Interviewer: The target is a bacterial peptidoglycan endopeptidase: MTFAVHKTLSVAGALLAGLLLSSCSSTSQQVEAPARLPAYHFVPGKTAVLHNGKAIPPRNAPAQVKRAIAAANSLVNKPYRLGGGHRKHYDSHYDCSGSTSFVLKEAGLLTSTRHSKLFLNYGQKGAGDWISVYAKNGHVFMVICGLRFDTTGSGRRGEGPRWRVDGRNARNFLVRHPTGL

The starting design is a 75-residue minibinder: MEDDSSDYKVEQDGNKVKVTSPTGSTVTVTLKDKDKYYEAEETLKDASDVKKRNVVLVFNEETKKWDLHVFKKKN

Folding the sequences together gives this model.
């Protein structure tokens, strides 16, 4: 039973009164990522395929998901820079939150660029069916159709955004997803 | 996990693409219309590991050939 939209509408409809009561009960609960995200595993109809450094979406992915993948593909091989993608939407360099913001904005799933900390309350809690955003203070990355889109490193040796098939430590990340995806 | 597809043979005859595993098992994908991407949920049968592969074909516009991805199924 997935009445999240109904409960969300009920919370929105009773915003002034219901918000206060909800804040006392459960609205502050977050979903932690597992300590380790597993390596890529192909699932027919559900996962994207990594092909020549670019992700190929599954045929039946929603249109917004296909736009997110196309946006992420346009960033592959761009270099890392702290603050990249924050002052300019179309930038020559991206950092973790700049690249995550770019992808979500191009898909119509975010209106303004966010630093990593602000992804801790993005969308709905928990993993999405198609798009998950993993965030902590200081880092953010995405999993889109089972493929991880991530940056690495810090300072001068950071690697820019790219698709990754390996697993990773996700300790201390919270997981969020855009509504309905 | 993705297998190293260089050990596989990919042969096209008309609208059919035959994928042959390193141990000689095969699956044939029928191409439809002008699609550039196909998934087959078929298992390439090996002597010791029956029914454990997924096959994806992606058309390579530069080479005009189909590129192959082969994935192990999770048990």
């Amino acid at each position: 039973m997935t009445f999240a939209v109904h409960k969300t509408l009920s919370v929105a409809g009773a915003l002034l009164a219901g918000l206060l009561l909800s804040s006392c009960s459960s609205t502050s609960q977050q979903v932690e990522a597992p300590a380790r995200l597993p390596a890529y595993h192909f699932v027919p109809g559900k996962t994207a395929v990594l092909h020549n450094g670019k992700a190929i979406p599954p045929r039946n992915a929603p249109a917004q998901v296909k736009r997110a993948i196309a946006a992420a593909n346009s960033l592959v091989n761009k270099p890392y820079r702290l603050g990249g993608g924050h002052r300019k939407h179309y930038d020559s360099h991206y950092d973790c939150s700049g690249s995550t913001s770019f992808v979500l904005k191009e898909a119509g799933l975010l209106t303004s660029t966010r630093h990593s900390k602000l992804f801790l309350n993005y969308g709905q809690k928990g993993a999405g069916d198609w798009i998950s955003v993993y965030a902590k203070n200081g880092h953010v990355f995405m999993v889109i159709c089972g493929l991880r889109f991530d940056t690495t490193g810090s300072g001068r040796r950071g690697e820019g955004p790219r698709w990754r098939v390996d697993g990773r430590n996700a300790r201390n990340f919270l997981v969020r997803h855009p509504t309905g995806l | 996990m993705e297998d190293d597809s260089s050990d596989y043979k990919v042969e096209q005859d008309g609208n059919k693409v035959k994928v042959t595993s390193p141990t000689g098992s095969t699956v044939t994908v029928t191409l439809k219309d002008k699609d550039k991407y196909y998934e087959a949920e078929e298992t390439l049968k090996d002597a010791s590991d029956v029914k454990k592969r997924n096959v994806v074909l992606v058309f390579n516009e530069e080479t005009k050939k189909w590129d192959l991805h082969v994935f192990k199924k999770k048990n």

Where do they meet?

Designer: Every structure and effect on binding here is computed, not measured. The target offers strand residues V49, H51 and I56, with loops alongside. On binder strand 4, Y37 lies against target I56 and makes a backbone hydrogen bond to R59, while binder E39 touches target F42 and hydrogen-bonds to the backbone of G45. On strand 5, N54 meets target F42, V56 covers target F42 and V49, and V58 rests on target H51.

On strand 6, D67 and H69 both touch and hydrogen-bond to target H51, with H69 also reaching target V49. Binder F71 sits against target Y40, F42 and V49, and binder K74, in a loop, meets target H41.

Interviewer: What does the first round, V58T in the binder, do?

Designer: It ranks worse, so the start remains the working design. Valine rests on target H51, and the variant has no reliable pose. Threonine is similar in shape but trades a methyl for a hydroxyl, which suggests this spot prefers a nonpolar surface.

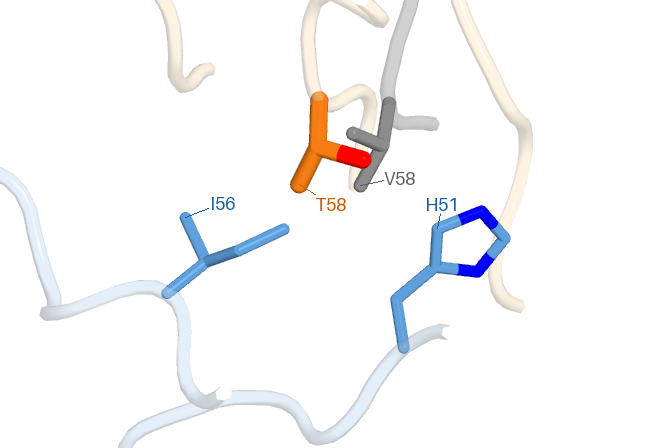
V58T beside target H51 and I56, with the old side chain gray, the new one orange and target residues blue. Only one of the repeated predictions is pictured each time, with dashes for its possible hydrogen bonds; a bond that most other predictions lack is treated as absent in the text.

Interviewer: How about Y38I/V56W?

Designer: Predicted affinity is far lower, and the pair is dropped. Binder Y38, on strand 4, has no stable contact, whereas V56 fits against target F42 and V49. Tryptophan may be too bulky there, but the pose is uncertain and either mutation could be responsible.

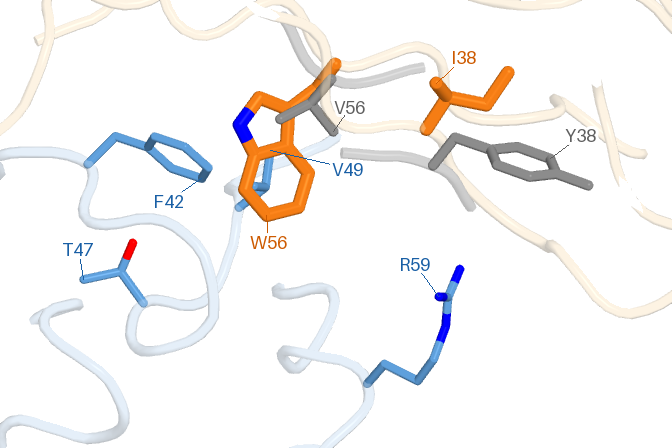
Y38I/V56W laid onto the earlier design's pose, with target F42, T47, V49 and R59.

Interviewer: And Y37E/F71I?

Designer: That variant ranks far worse and is set aside. It removes the aromatic rings that meet target I56 and the patch around target F42. Lost hydrophobic contact is a plausible cause, though the model cannot place the variant with confidence.

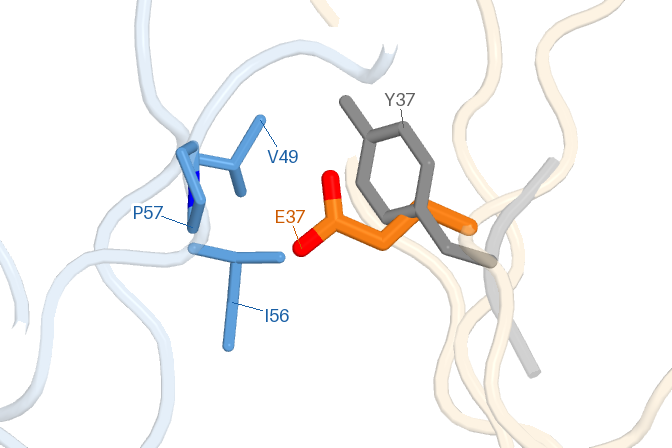
Y37E laid onto the earlier design's pose, with target V49, I56 and P57.

Interviewer: What happens with E41D?

Designer: The ranking is about the same, and glutamate stays. Neither acid makes a lasting target contact from this strand 4 position, so shortening the side chain probably matters little.

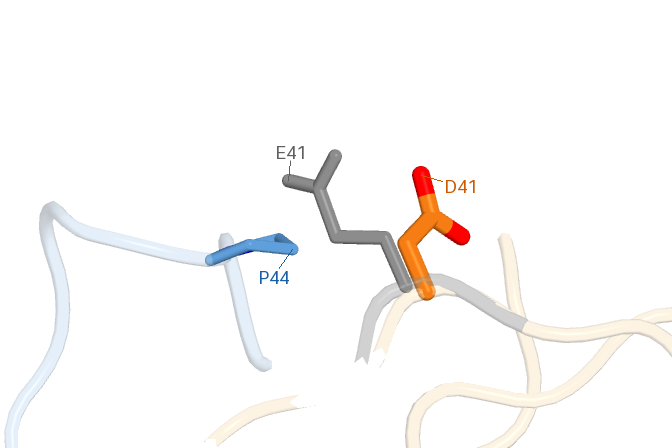
E41D with target P44.

Interviewer: What about E41H/F71M?

Designer: It is far less likely to bind, by the model, and is not kept. No dependable pose emerges. Flexible methionine may replace the flat ring poorly against target Y40, F42 and V49. Still, tolerance of aspartate at binder position 41 does not show that histidine is harmless there.

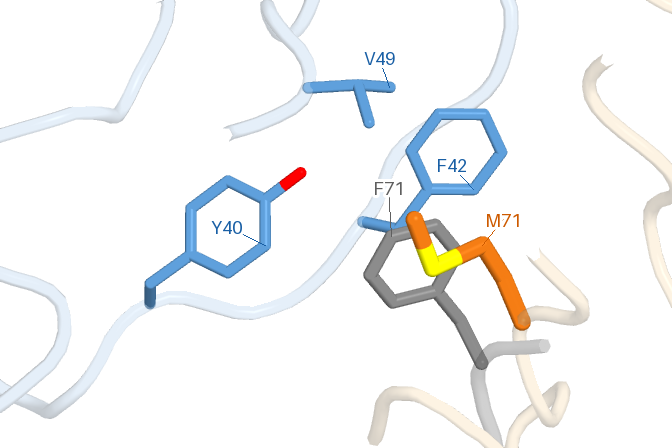
F71M with target Y40, F42 and V49.

Interviewer: How does E42M fare?

Designer: It is predicted to boost binding and joins the working design. Neither glutamate nor methionine at this strand 4 position touches the target consistently, so direct contacts do not explain the gain.

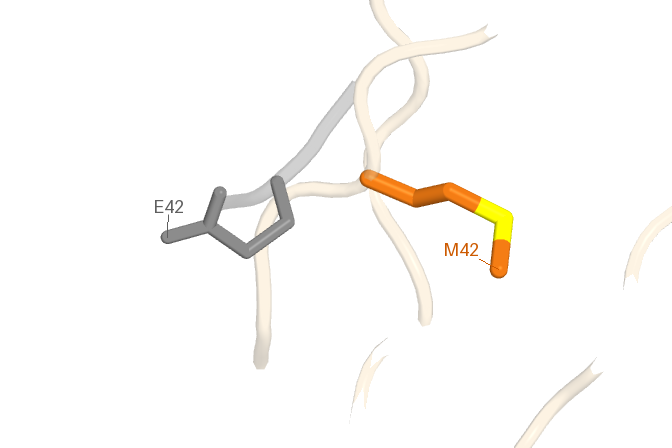
E42M, with no target residue close enough to be drawn.

Interviewer: On that background, what does N54V/L68A do?

Designer: It ranks far worse, so neither mutation is kept. In the working design, binder N54 touches target F42 and P44, and valine does too. Position 68, on strand 6, has no stable target contact either way. Elsewhere, binder Y37 loses a contact it has with target V49, and binder E39 loses its packing against target F42. The sheet may shift, though I cannot assign that to one mutation.

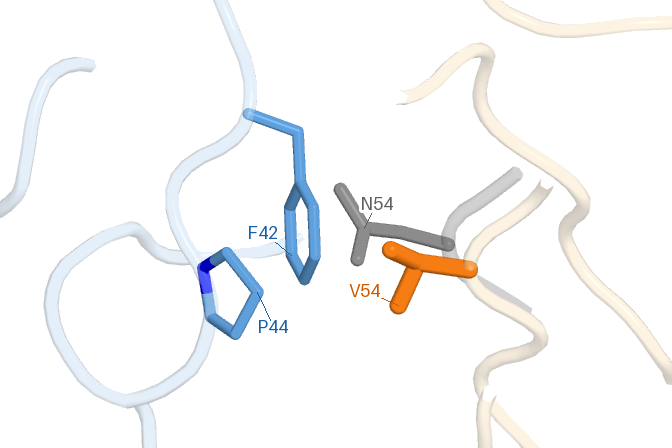
N54V with target F42 and P44.

Interviewer: And N54V/K74R?

Designer: Predicted affinity is much lower, and the working design stands. Valine still meets target F42 and P44, and arginine meets target H41 as lysine does, so the contacts offer no explanation. The mutation shared with the previous round puts suspicion on N54V, without isolating it.

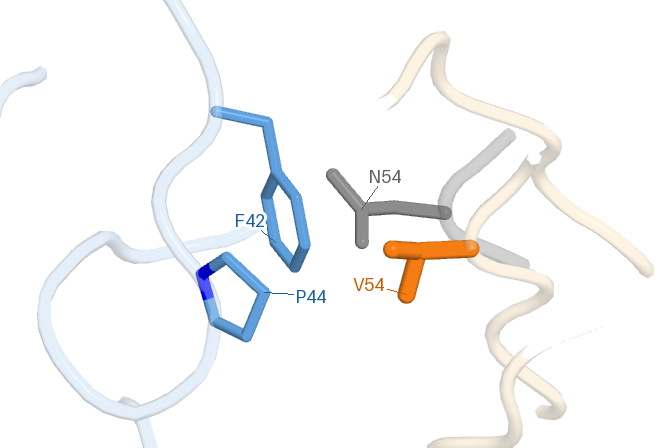
N54V from the N54V/K74R pair, with target F42 and P44.

Interviewer: What comes of E39F?

Designer: It is predicted to diminish binding sharply, so glutamate stays. Both side chains lie against target F42 and P44, but phenylalanine cannot make the hydrogen bond to the backbone of target G45. Binder N54 also loses touch with target P44. Binder Y37 gains contact with target P57 and P58, apparently too little to compensate. I infer that the polar link is worth more here than extra hydrophobic surface.

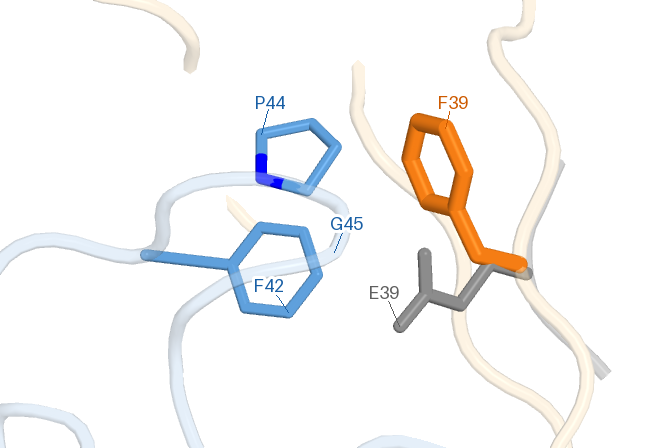
E39F with target F42, P44 and G45.

Interviewer: Where does D35P/D67N rank?

Designer: Far worse, and it is discarded. In the working design, binder loop residue D35 forms a salt bridge with target R59, and binder D67 hydrogen-bonds to target H51. Both mutations remove a negative charge, and proline also constrains the backbone. Either could matter, and there is no trustworthy pose to inspect.

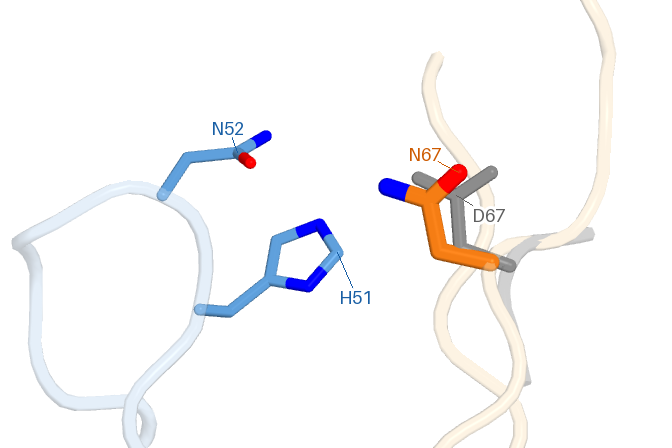
D67N laid onto the earlier design's pose, with target H51 and N52.

Interviewer: What about A47G/V58I?

Designer: Predicted affinity is higher, and both are carried forward with E42M. Valine at 58 touches target H51 and I56 in the preceding design, and isoleucine keeps those while reaching target V49. Binder Y37 meanwhile trades target V49 for P58. The extra carbon plausibly fills a hydrophobic gap. Loop position 47 has no lasting target contact before or after, but glycine could contribute indirectly, so the credit belongs to the pair.

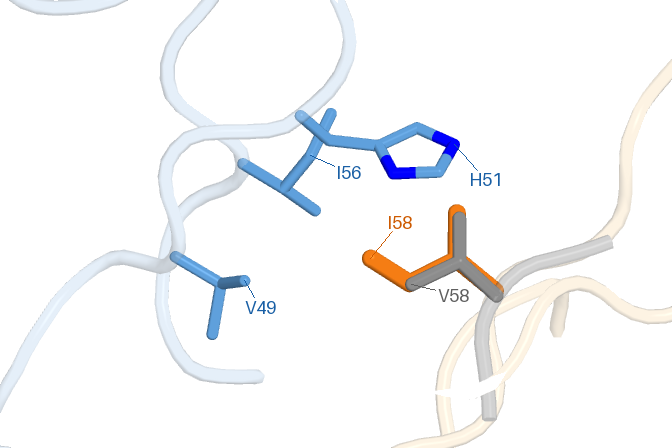
V58I with target V49, H51 and I56.

Interviewer: How does H69I/F71A do?

Designer: By the model it is much less likely to bind, and it is dropped. Isoleucine cannot reproduce the hydrogen bond from binder H69 to target H51, and alanine removes the ring covering target F42 and V49. The pose is unresolved, so I can only infer that one or both losses matter.

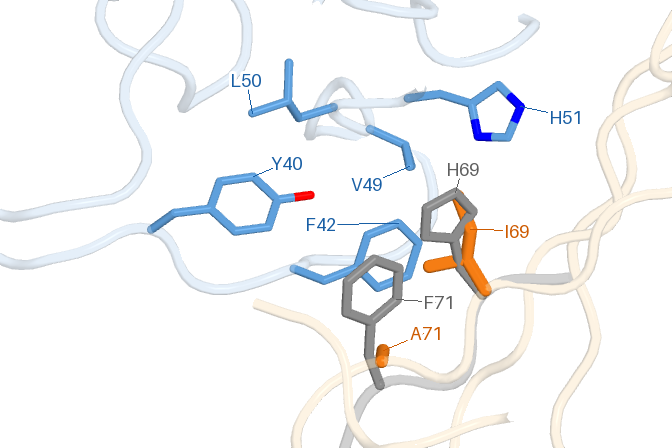
H69I/F71A laid onto the earlier design's pose, with target Y40, F42, V49, L50 and H51.

Interviewer: And K74A?

Designer: Predicted affinity is essentially unchanged, and the working design keeps lysine. Alanine still touches target H41, although binder Y37 loses contact with target P58. Lysine's length and charge seem to add little here.

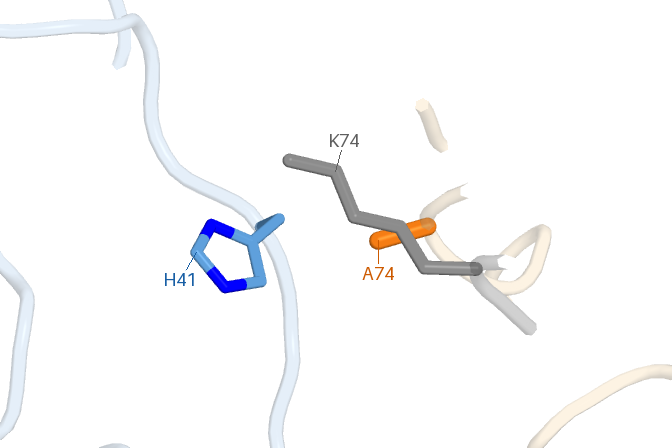
K74A with target H41.

Interviewer: What does E39W/V56W give?

Designer: A far worse ranking, so it is not adopted. It puts large rings at positions that both face target F42 and removes the glutamate that bonds to target G45. Crowding and the lost hydrogen bond would fit the earlier rounds, but the model finds no convincing placement.

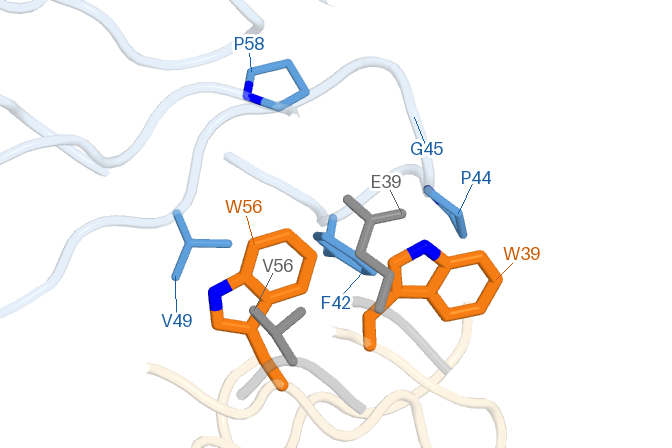
E39W/V56W with target F42, P44, G45, V49 and P58.

Interviewer: How about D35K?

Designer: That mutation is predicted to diminish binding greatly, and aspartate stays. A positive side chain replaces the acid paired with target R59, which is also positive. The new pose is uncertain, but losing the salt bridge would fit both this result and the variant with proline here.

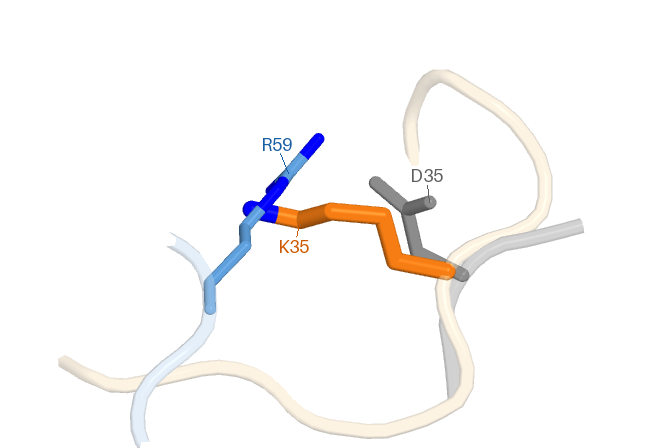
D35K laid onto the earlier design's pose, with target R59.

Interviewer: What happens with N54M?

Designer: It ranks far worse, so asparagine is retained. Methionine still touches target F42 and P44. Binder Y37 loses target P58, but that also happens with K74A at no clear cost, so the contacts leave the drop unexplained. Taken with the valine variants, it suggests that asparagine's shape or polarity matters.

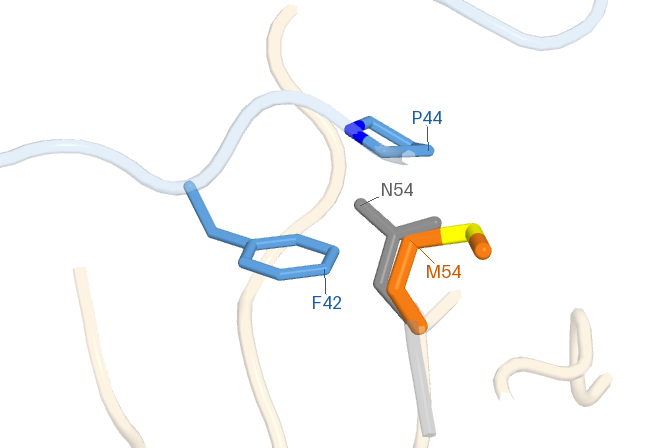
N54M with target F42 and P44, the old binder laid onto the new pose.

Interviewer: Which design comes out best overall?

Designer: The one carrying E42M/A47G/V58I, which ranks far better than the start and has a confidently predicted interface. Its sequence is: MEDDSSDYKVEQDGNKVKVTSPTGSTVTVTLKDKDKYYEAEMTLKDGSDVKKRNVVLIFNEETKKWDLHVFKKKN

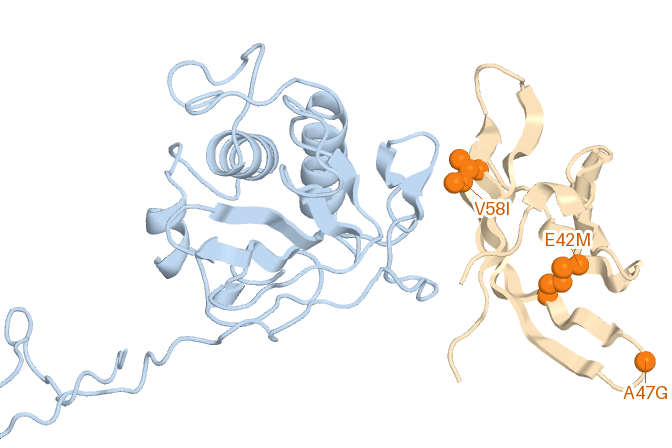
The whole final complex, with the target pale blue, the binder pale orange and the side chains that differ from the start as orange spheres.

Interviewer: So what does this target want from a binder?

Designer: The predictions favor a sheet with well-fitted hydrophobic side chains over target F42, V49, H51 and I56. On the binder, that means compact valine at 56, isoleucine at 58 and aromatic rings at 37 and 71, though most of that evidence comes from paired mutations.

They also favor keeping the polar partners: binder D35 for target R59, binder E39 for the backbone of target G45, and binder D67 and H69 for target H51. The first two have the clearest support, from single mutations. Binder N54 and M42 are preferred for reasons the contacts do not reveal, and G47 is supported only alongside I58. Position 41 tolerates aspartate, and 74 tolerates alanine.

The predictions argue against threonine at 58, tryptophan at 56, removing the ring at 71 and reversing the charge at 35. They also disfavor hydrophobic replacements at 39 and 54, even though both face the nonpolar ring of target F42.